# Fitting an antibody Fv to an isomerase surface

An arginine stood out at this site on 5-carboxymethyl-2-hydroxymuconate isomerase from Moraxella. It sat in a loop near two neighboring aspartates, with helices forming much of the surrounding surface. Every structure and binding change we will discuss was predicted by computation, and none was measured.

Our target was: MPQVIIELAPSVKASEQAVLTAVNQALDDSGVFRLSDIKSRLYRPEFCLVGDGTMPQGFVYVKVAIMAGRSDEIKANLAECVMTALKNLLSADNPDIQYGVEVVDLAGYLKG

The starting antibody Fv was: VH: QVQLQQSGAELVRPGTSVKISCKASGYEFEYHPIGWVKQRPGHGLEWIGDIIPFDDDINYNEKFKGKATLTADTSSSTAYMQLSSLTSEDSAVYFCATKYGLGAYWGQGTTLTVSS VL: DIQMTQSSSSFSVSLGDRTTITCKASEDINGFLAWFQQKPGNAPRLLISGASYLVTGVPSRFSGSGSGKDYTLSITSLQTEDVATYYCQQQLSDIRTFGGGTKLEIK

Co-folded model of the target and the binder:
């Protein structure tokens, strides 16, 4: 039921599978989902631009869309879990990248 | 400060049942699975099953179906495991455990001795 | 069920040495592996999640690696407080399974 989109700038040094695993593990460790319900995908955009190009160009962005009804406290904890896992995985090889994590409610969601 | 506090040691006769409790504090109890683990001397750790208190979503290790019954009481933030038809093979330390904030938290363990 | 095998049940190591503990899954678990430490009389303690993520508060001399079916826990500069039994657990399946454990002893 969580739908997870990961966008990883081309310059970020990482295994795509390692990033997917780290994010899913963090969401599982948060304790509010079963691992089997987490659906994650990772994209590396062919072209990216941060600002005017003169600043560091690496970034990772994760959007976690969940069923409505969870408290703001739970959503904040989910974002913190994912943020921590990303920094632990990526920071040593990527000292200058920026991190964004967003937790949102699914709107008009139907599953089959 | 997530804490899991288990009920005390049990000494019971074969063929009876026992119910072990695990009282949780420091987090939103109903949204986090509580898992149960068996440890016999010399046999390592065996995962029994877990329960999500919010909707009573339970997974059992097939080995423990019919042996263990998992329940939860959200009003008291307490999870329970009942073990039935006890034999000497059920003598073990039993742990409850949960996940929160990229961590894992375990109860102190409950020693069960099944003795004739 | 996904079976987890730790081929060594125990071995002795010297203080200050590097050691590795191995764990093999019966099928690919895609890095969904945890390592636990257990000292006598205590509950297990999580050391590593996601095969390589070091949990906050765990000493940096611990590290994890591996992929597919094959995983390792490494301890550099072994300390006396590292004497314990170490278990892997696969976390891919909703039906969790542990390895048989590996006990470290000091020579």
């Amino acid at each position: 039921m969580p739908q997870v989109i990961i966008e990883l700038a081309p310059s970020v040094k990482a295994s795509e599978q390692a990033v997917l695993t780290a994010v899913n593990q963090a969401l599982d460790d948060s304790g509010v989902f079963r691992l089997s319900d987490i659906k994650s995908r990772l994209y590396r955009p062919e072209f990216c631009l941060v600002g005017d190009g003169t600043m560091p160009q690496g970034f990772v962005y994760v959007k976690v869309a969940i069923m409505a009804g969870r408290s703001d406290e739970i959503k904040a904890n989910l974002a913190e879990c994912v943020m921590t896992a990303l920094k632990n995985l990526l920071s040593a090889d990527n000292p200058d990248i920026q991190y964004g994590v967003e937790v949102v409610d699914l709107a008009g969601y139907l599953k089959g | 400060q997530v804490q899991l506090q288990q009920s005390g040691a049990e000494l019971v006769r074969p063929g009876t049942s026992v119910k072990i409790s695990c009282k949780a504090s420091g987090y939103e109890f109903e949204y986090h699975p509580i898992g149960w683990v068996k440890q016999r001397p010399g046999h390592g750790l065996e995962w029994i099953g877990d329960i999500i208190p919010f909707d009573d979503d339970i997974n059992y290790n097939e080995k423990f179906k019919g042996k263990a019954t998992l329940t939860a009481d959200t009003s008291s933030s307490t999870a329970y495991m009942q073990l039935s038809s006890l034999t000497s093979e059920d003598s073990a330390v039993y742990f409850c455990a949960t996940k929160y904030g990229l961590g894992a938290y375990w109860g102190q363990g409950t020693t069960l001795t099944v003795s004739s | 069920d996904i079976q987890m095998t730790q081929s060594s049940s125990s071995f002795s190591v010297s203080l200050g040495d590097r050691t590795t503990i191995t764990c093999k899954a019966s099928e690919d678990i895609n890095g969904f592996l945890a390592w636990f430490q257990q000292k006598p009389g205590n509950a297990p303690r999580l050391l590593i999640s996601g095969a390589s993520y070091l949990v906050t508060g765990v000493p940096s001399r611990f590290s994890g690696s591996g992929s597919g079916k094959d995983y390792t826990l490494s301890i550099t500069s072994l300390q006396t407080e590292d004497v314990a039994t170490y278990y892997c657990q696969q976390q891919l399946s909703d039906i969790r399974t542990f390895g048989g454990g590996t006990k470290l002893e000091i020579k």

I will label antibody residues VH or VL, numbering sequentially along each chain. At the outset, VH D50 and D57 formed salt bridges with that arginine, target R34, while VH K99 paired with target D28 and D29. Each new design was made from the best so far, which I will call the working design.

## In and around the arginine loop

We began with VL D94Y in CDR-L3, where the aspartate made a hydrogen bond to target S36. Against the target, this variant was predicted to perform worse than the starting design. The tyrosine could not be placed with confidence, so I can only suggest that losing a short, well-positioned hydrogen-bond acceptor was the cost. The aspartate stayed.

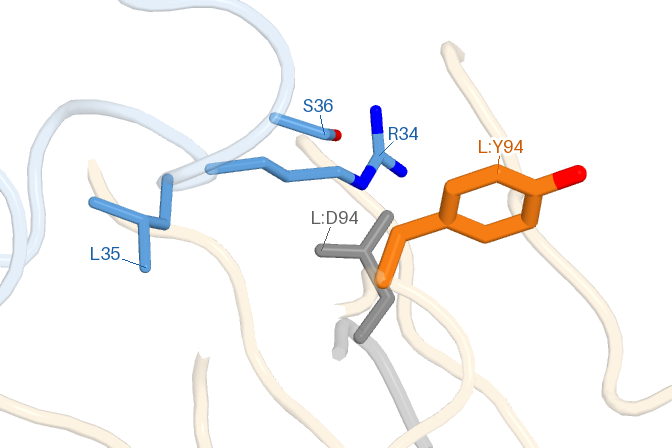
VL D94Y is shown near target R34, L35 and S36, with the old side chain gray, the new one orange and target residues blue. These views use one predicted model apiece and draw its polar contacts as dashes; some don't hold up in repeat predictions, and the text doesn't count them.

The next design paired VH I52E in CDR-H2 with VH G101L in CDR-H3. The isoleucine had rested against target R34, while the glycine only grazed target D29, S30, N77 and C81. Predicted binding improved, and both substitutions entered the working design.

VH L101 now lay against target N77, whereas VH E52 only skimmed target V32 and R34. VH L102 gained a backbone hydrogen bond with target D29 but lost its packing against target A26, and VL S49 and G50 lost contacts with target Q25. The new leucine may have filled space beside a helix, but neither substitution was tested alone.

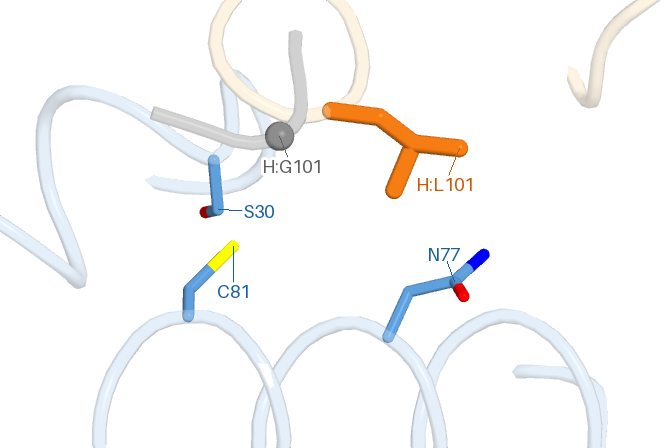
VH G101L is shown with target S30, N77 and C81.

Then came VH P33I in CDR-H1, where the proline by now made only glancing contact with target G31 and V32. Compared with the working design, it was predicted to enhance affinity greatly, and it was carried forward.

The isoleucine formed a backbone-to-backbone hydrogen bond with target G31 and nestled against target F33 and R34. VH L101 also reached target E80, although VH H32 lost its hold on target G31. Proline has no backbone amide hydrogen to donate, so the substitution probably supplied a missing donor along with a side chain that fitted the loop.

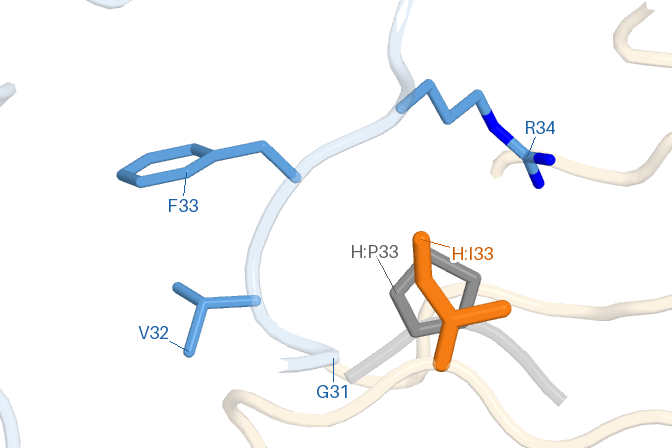
VH P33I is shown with target G31, V32, F33 and R34.

VH I51L changed a CDR-H2 residue that just brushed target R34. This variant was predicted to perform on par with the working design and was not kept. Leucine made the same faint contact, suggesting that side-chain branching here mattered little to the target.

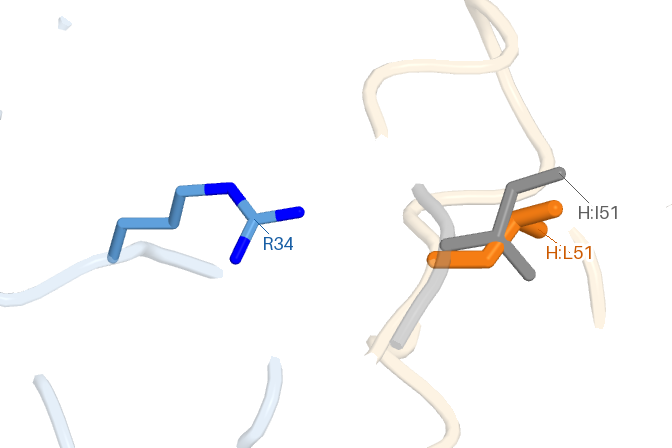
VH I51L is shown beside target R34.

## Along the target's helices

With VH L101F we returned to CDR-H3, where the leucine leaned on target N77 and E80. The binding prediction was essentially unchanged, and leucine remained.

Phenylalanine spread across target S30, V32, I74, N77, L78 and C81 and made a backbone hydrogen bond with S30. Meanwhile, the hydrogen bonds from VH Y100 to target N77 and from VH L102 to target D29 disappeared. The broader packing was plausibly offset by what the ring cost its neighbors.

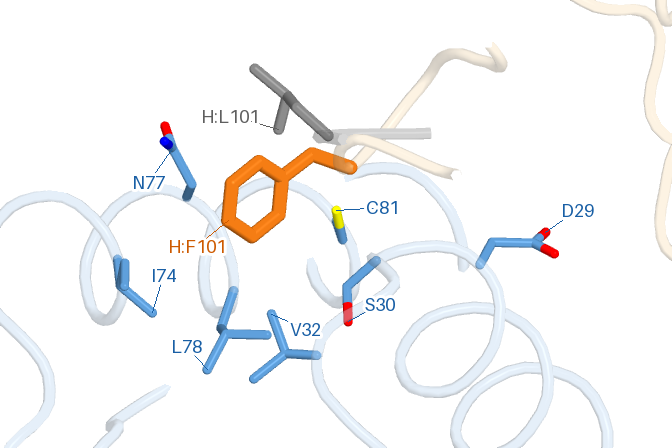
VH L101F is shown among target D29, S30, V32, I74, N77, L78 and C81.

In the same loop, VH K99A and VH Y100R came together. The lysine had formed salt bridges with target D28 and D29, and the tyrosine had hydrogen-bonded to target E73 and N77. Compared with the working design, the pair was predicted to reduce affinity sharply, and both were discarded.

Alanine merely grazed target D29, S30 and G31, and arginine scarcely reached D29. VH L102 lost its backbone bond to target D29, though VH E52 gained a salt bridge with target R34. A positive charge one position along apparently could not replace the lysine, but the loss of the tyrosine may also have contributed.

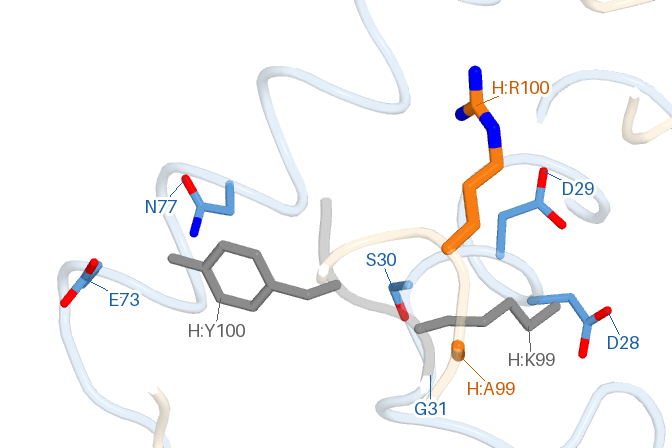
VH K99A and Y100R are shown with target D28, D29, S30, G31, E73 and N77.

Over in CDR-L1, VL F32I replaced a ring that lay across target T21, N24, Q25 and L35. The variant was predicted to bind less well than the working design, so phenylalanine stayed. Isoleucine held on to target T21 and L35 but no longer covered N24 and Q25. A smaller, branched side chain probably could not span the patch as a flat ring did.

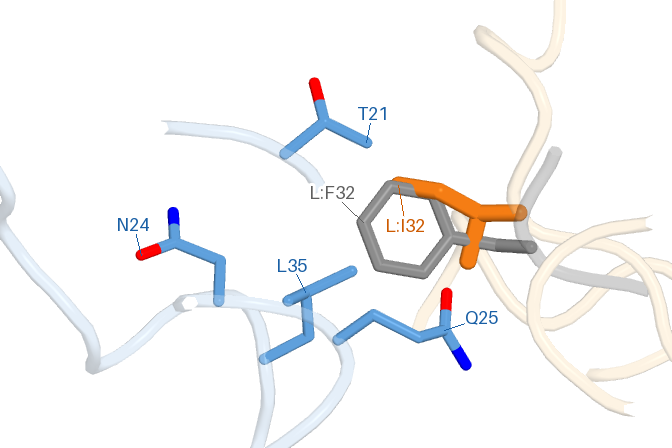
VL F32I is shown against target T21, N24, Q25 and L35.

VH G103N added a side chain at a CDR-H3 position with no consistent target contact. Computed binding improved, and this became the working design. The asparagine itself only brushed target D29, but VH H32 now settled against target G31 and V32. The benefit may have been indirect, perhaps because replacing a flexible glycine adjusted how the loops sat.

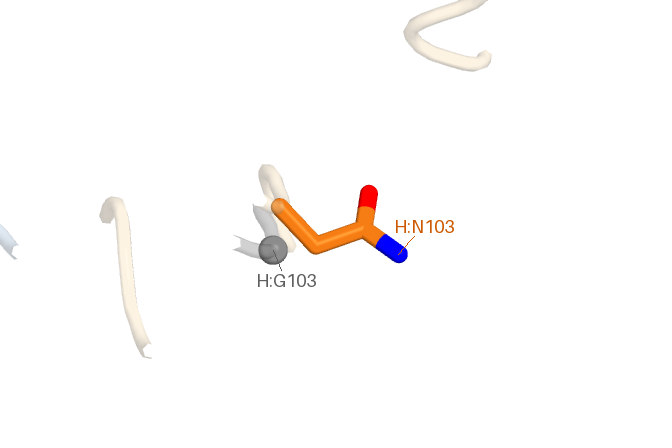
VH G103N is shown with no target residue close enough to be drawn.

## The rim and the patches it surrounds

VL S93R altered a CDR-L3 serine that had no lasting contact with the target. Compared with the working design, it was predicted to preserve affinity, and it was not adopted. The arginine found no steady partner either, which may explain why its charge made little difference. VH H32 slipped away from target V32 without evident cost.

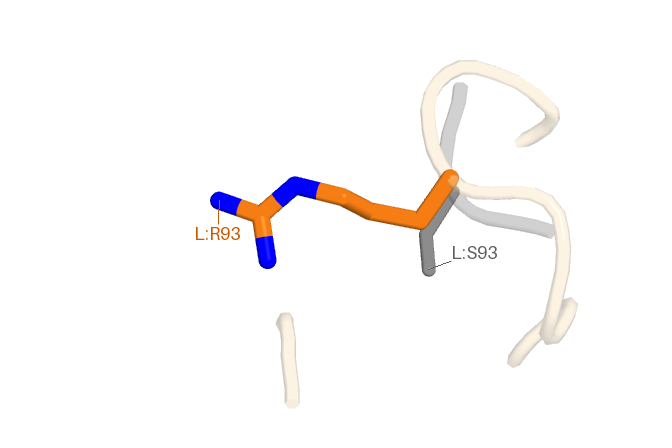
VL S93R is shown with no target residue near enough to appear.

VH D56A removed a charge from CDR-H2, at another position without a stable target contact. This variant was expected to perform about as well as the working design, and the aspartate was retained. Alanine likewise stayed clear of the target, so this charge seemed dispensable despite lying in the loop that held target R34.

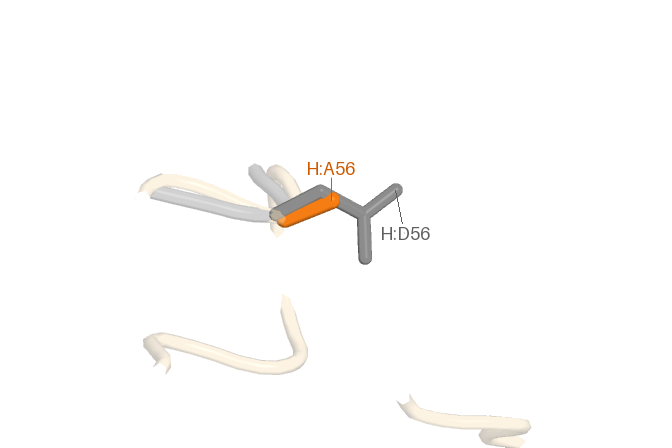
VH D56A is shown with no target residue within drawing range.

Another design combined VH L102Q in CDR-H3 with VL L33Y in CDR-L1. The VH leucine sat against target A26, C81 and T84 and shared a backbone bond with target D29, while the VL leucine lightly touched target Q25. Modelled binding weakened relative to the working design, and neither substitution was kept.

Glutamine preserved the backbone bond, contacted target D29, C81 and T84, and added a hydrogen bond to the C81 backbone, but it no longer covered target A26. The tyrosine still hardly met target Q25. Burying a polar amide may have been costly, or the bulky tyrosine may have disturbed its own loop; this design could not separate the two.

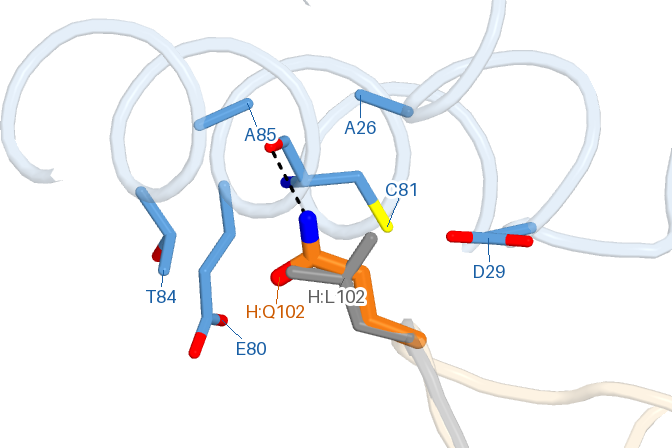
VH L102Q is shown with target A26, D29, E80, C81, T84 and A85.

VL F32Y added a hydroxyl to the CDR-L1 ring covering target T21, N24, Q25 and L35. It was predicted to maintain the affinity of the working design, which kept its phenylalanine. Tyrosine covered the same residues. Taken with the isoleucine result, this suggested that the aromatic face mattered and the hydroxyl added little.

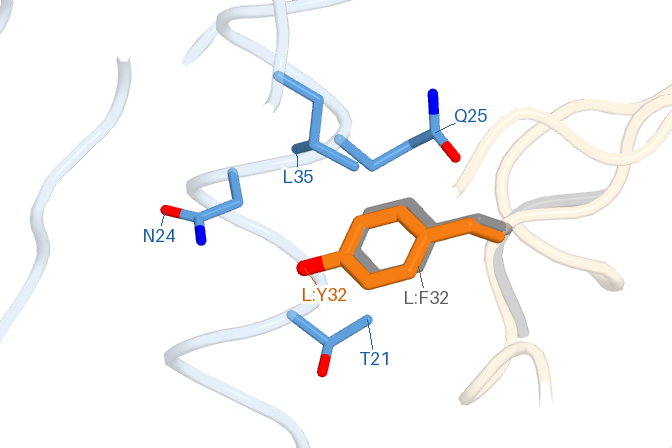
VL F32Y is shown against target T21, N24, Q25 and L35.

Next door, VL G31S replaced a glycine in marginal contact with target Q25. Against the target, the variant was predicted to match the working design, and it was set aside. Serine remained just as peripheral, apparently finding no use for its hydroxyl. VH H32 lost its packing against target G31, with no clear consequence.

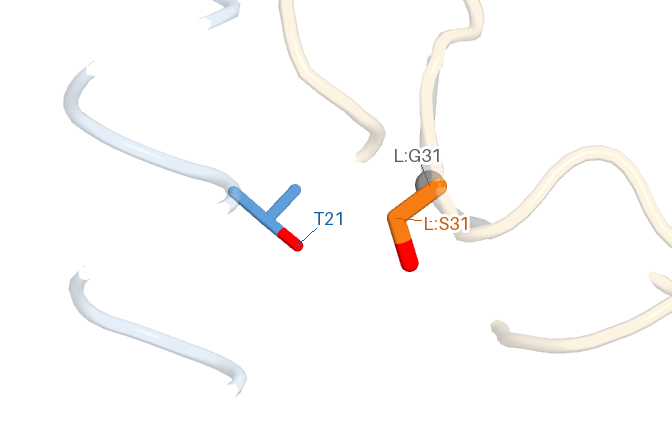
VL G31S is shown near target T21.

VL L92E introduced a charge in CDR-L3, where leucine had skimmed target L35. The binding prediction held level, and the working design stayed as it was. Glutamate skimmed the same residue, so the contact was probably too slight for its chemistry to count.

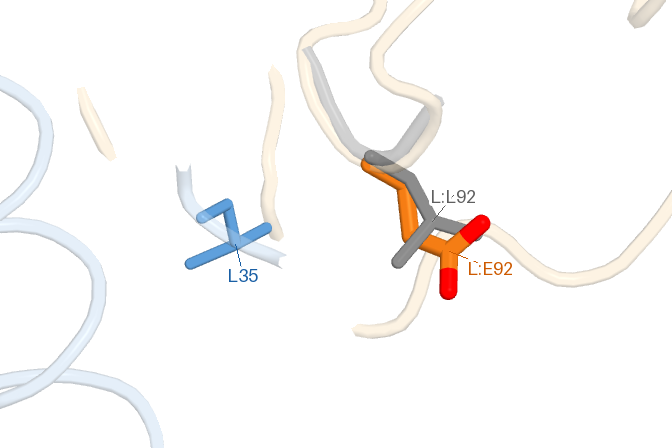
VL L92E is shown beside target L35.

VH D57E in CDR-H2 arrived together with VL N30L in CDR-L1. The aspartate held target R34 through a salt bridge and a backbone hydrogen bond, while the asparagine by now only grazed target T21. Compared with the working design, the pair was predicted to leave affinity about the same, and it was not carried forward.

Glutamate kept the backbone bond but lost the salt bridge, and leucine stayed at the fringe of target T21. The contacts did not explain why that loss was tolerated, although VH D50 may have satisfied the arginine's charge.

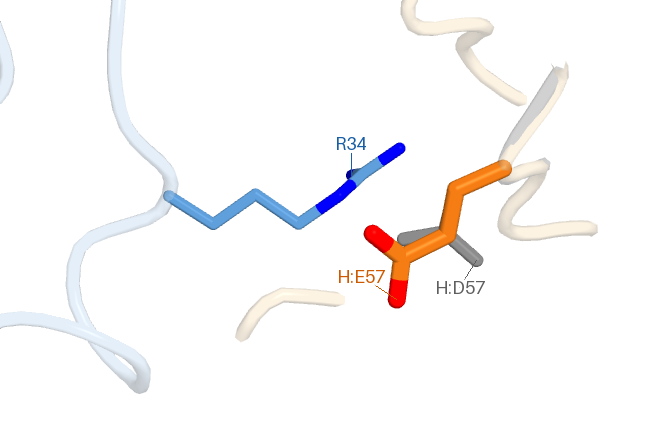
VH D57E is shown beside target R34.

## The interface as a whole

The best design carried VH P33I, I52E, G101L and G103N, with VL unchanged, and was predicted to bind far better than the start. Its interface was modelled with confidence.

Its sequence was: VH: QVQLQQSGAELVRPGTSVKISCKASGYEFEYHIIGWVKQRPGHGLEWIGDIEPFDDDINYNEKFKGKATLTADTSSSTAYMQLSSLTSEDSAVYFCATKYLLNAYWGQGTTLTVSS VL: DIQMTQSSSSFSVSLGDRTTITCKASEDINGFLAWFQQKPGNAPRLLISGASYLVTGVPSRFSGSGSGKDYTLSITSLQTEDVATYYCQQQLSDIRTFGGGTKLEIK

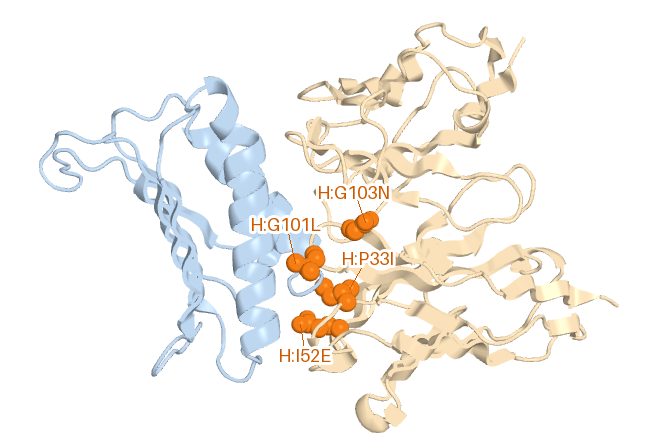
The final complex is shown with the target pale blue, the binder pale orange and side chains that differ from the start as orange spheres.

So what did this target want? At its loop, the predictions most clearly favored isoleucine at VH 33, offering a backbone donor to target G31 and a hydrophobic side chain to target F33 and R34. The favored design also matched charges: acidic VH D50 and D57 faced target R34, basic VH K99 met target D28 and D29, and VL R96 paired with target D28.

Along the helices, the predictions favored an aromatic ring at VL 32 and aspartate over tyrosine at VL 94. They also favored designs with hydrogen-bonding VH Y100, leucine or phenylalanine at VH 101, nonpolar VH L102, and asparagine over glycine at VH 103.

Changing charges at the rim offered no predicted gain, and neither did extra packing that came with lost hydrogen bonds nearby. The things to avoid, by these predictions, were proline at VH 33, losing the VL 32 ring, replacing VH K99 and Y100 together, and combining a polar VH 102 with a bulky VL 33.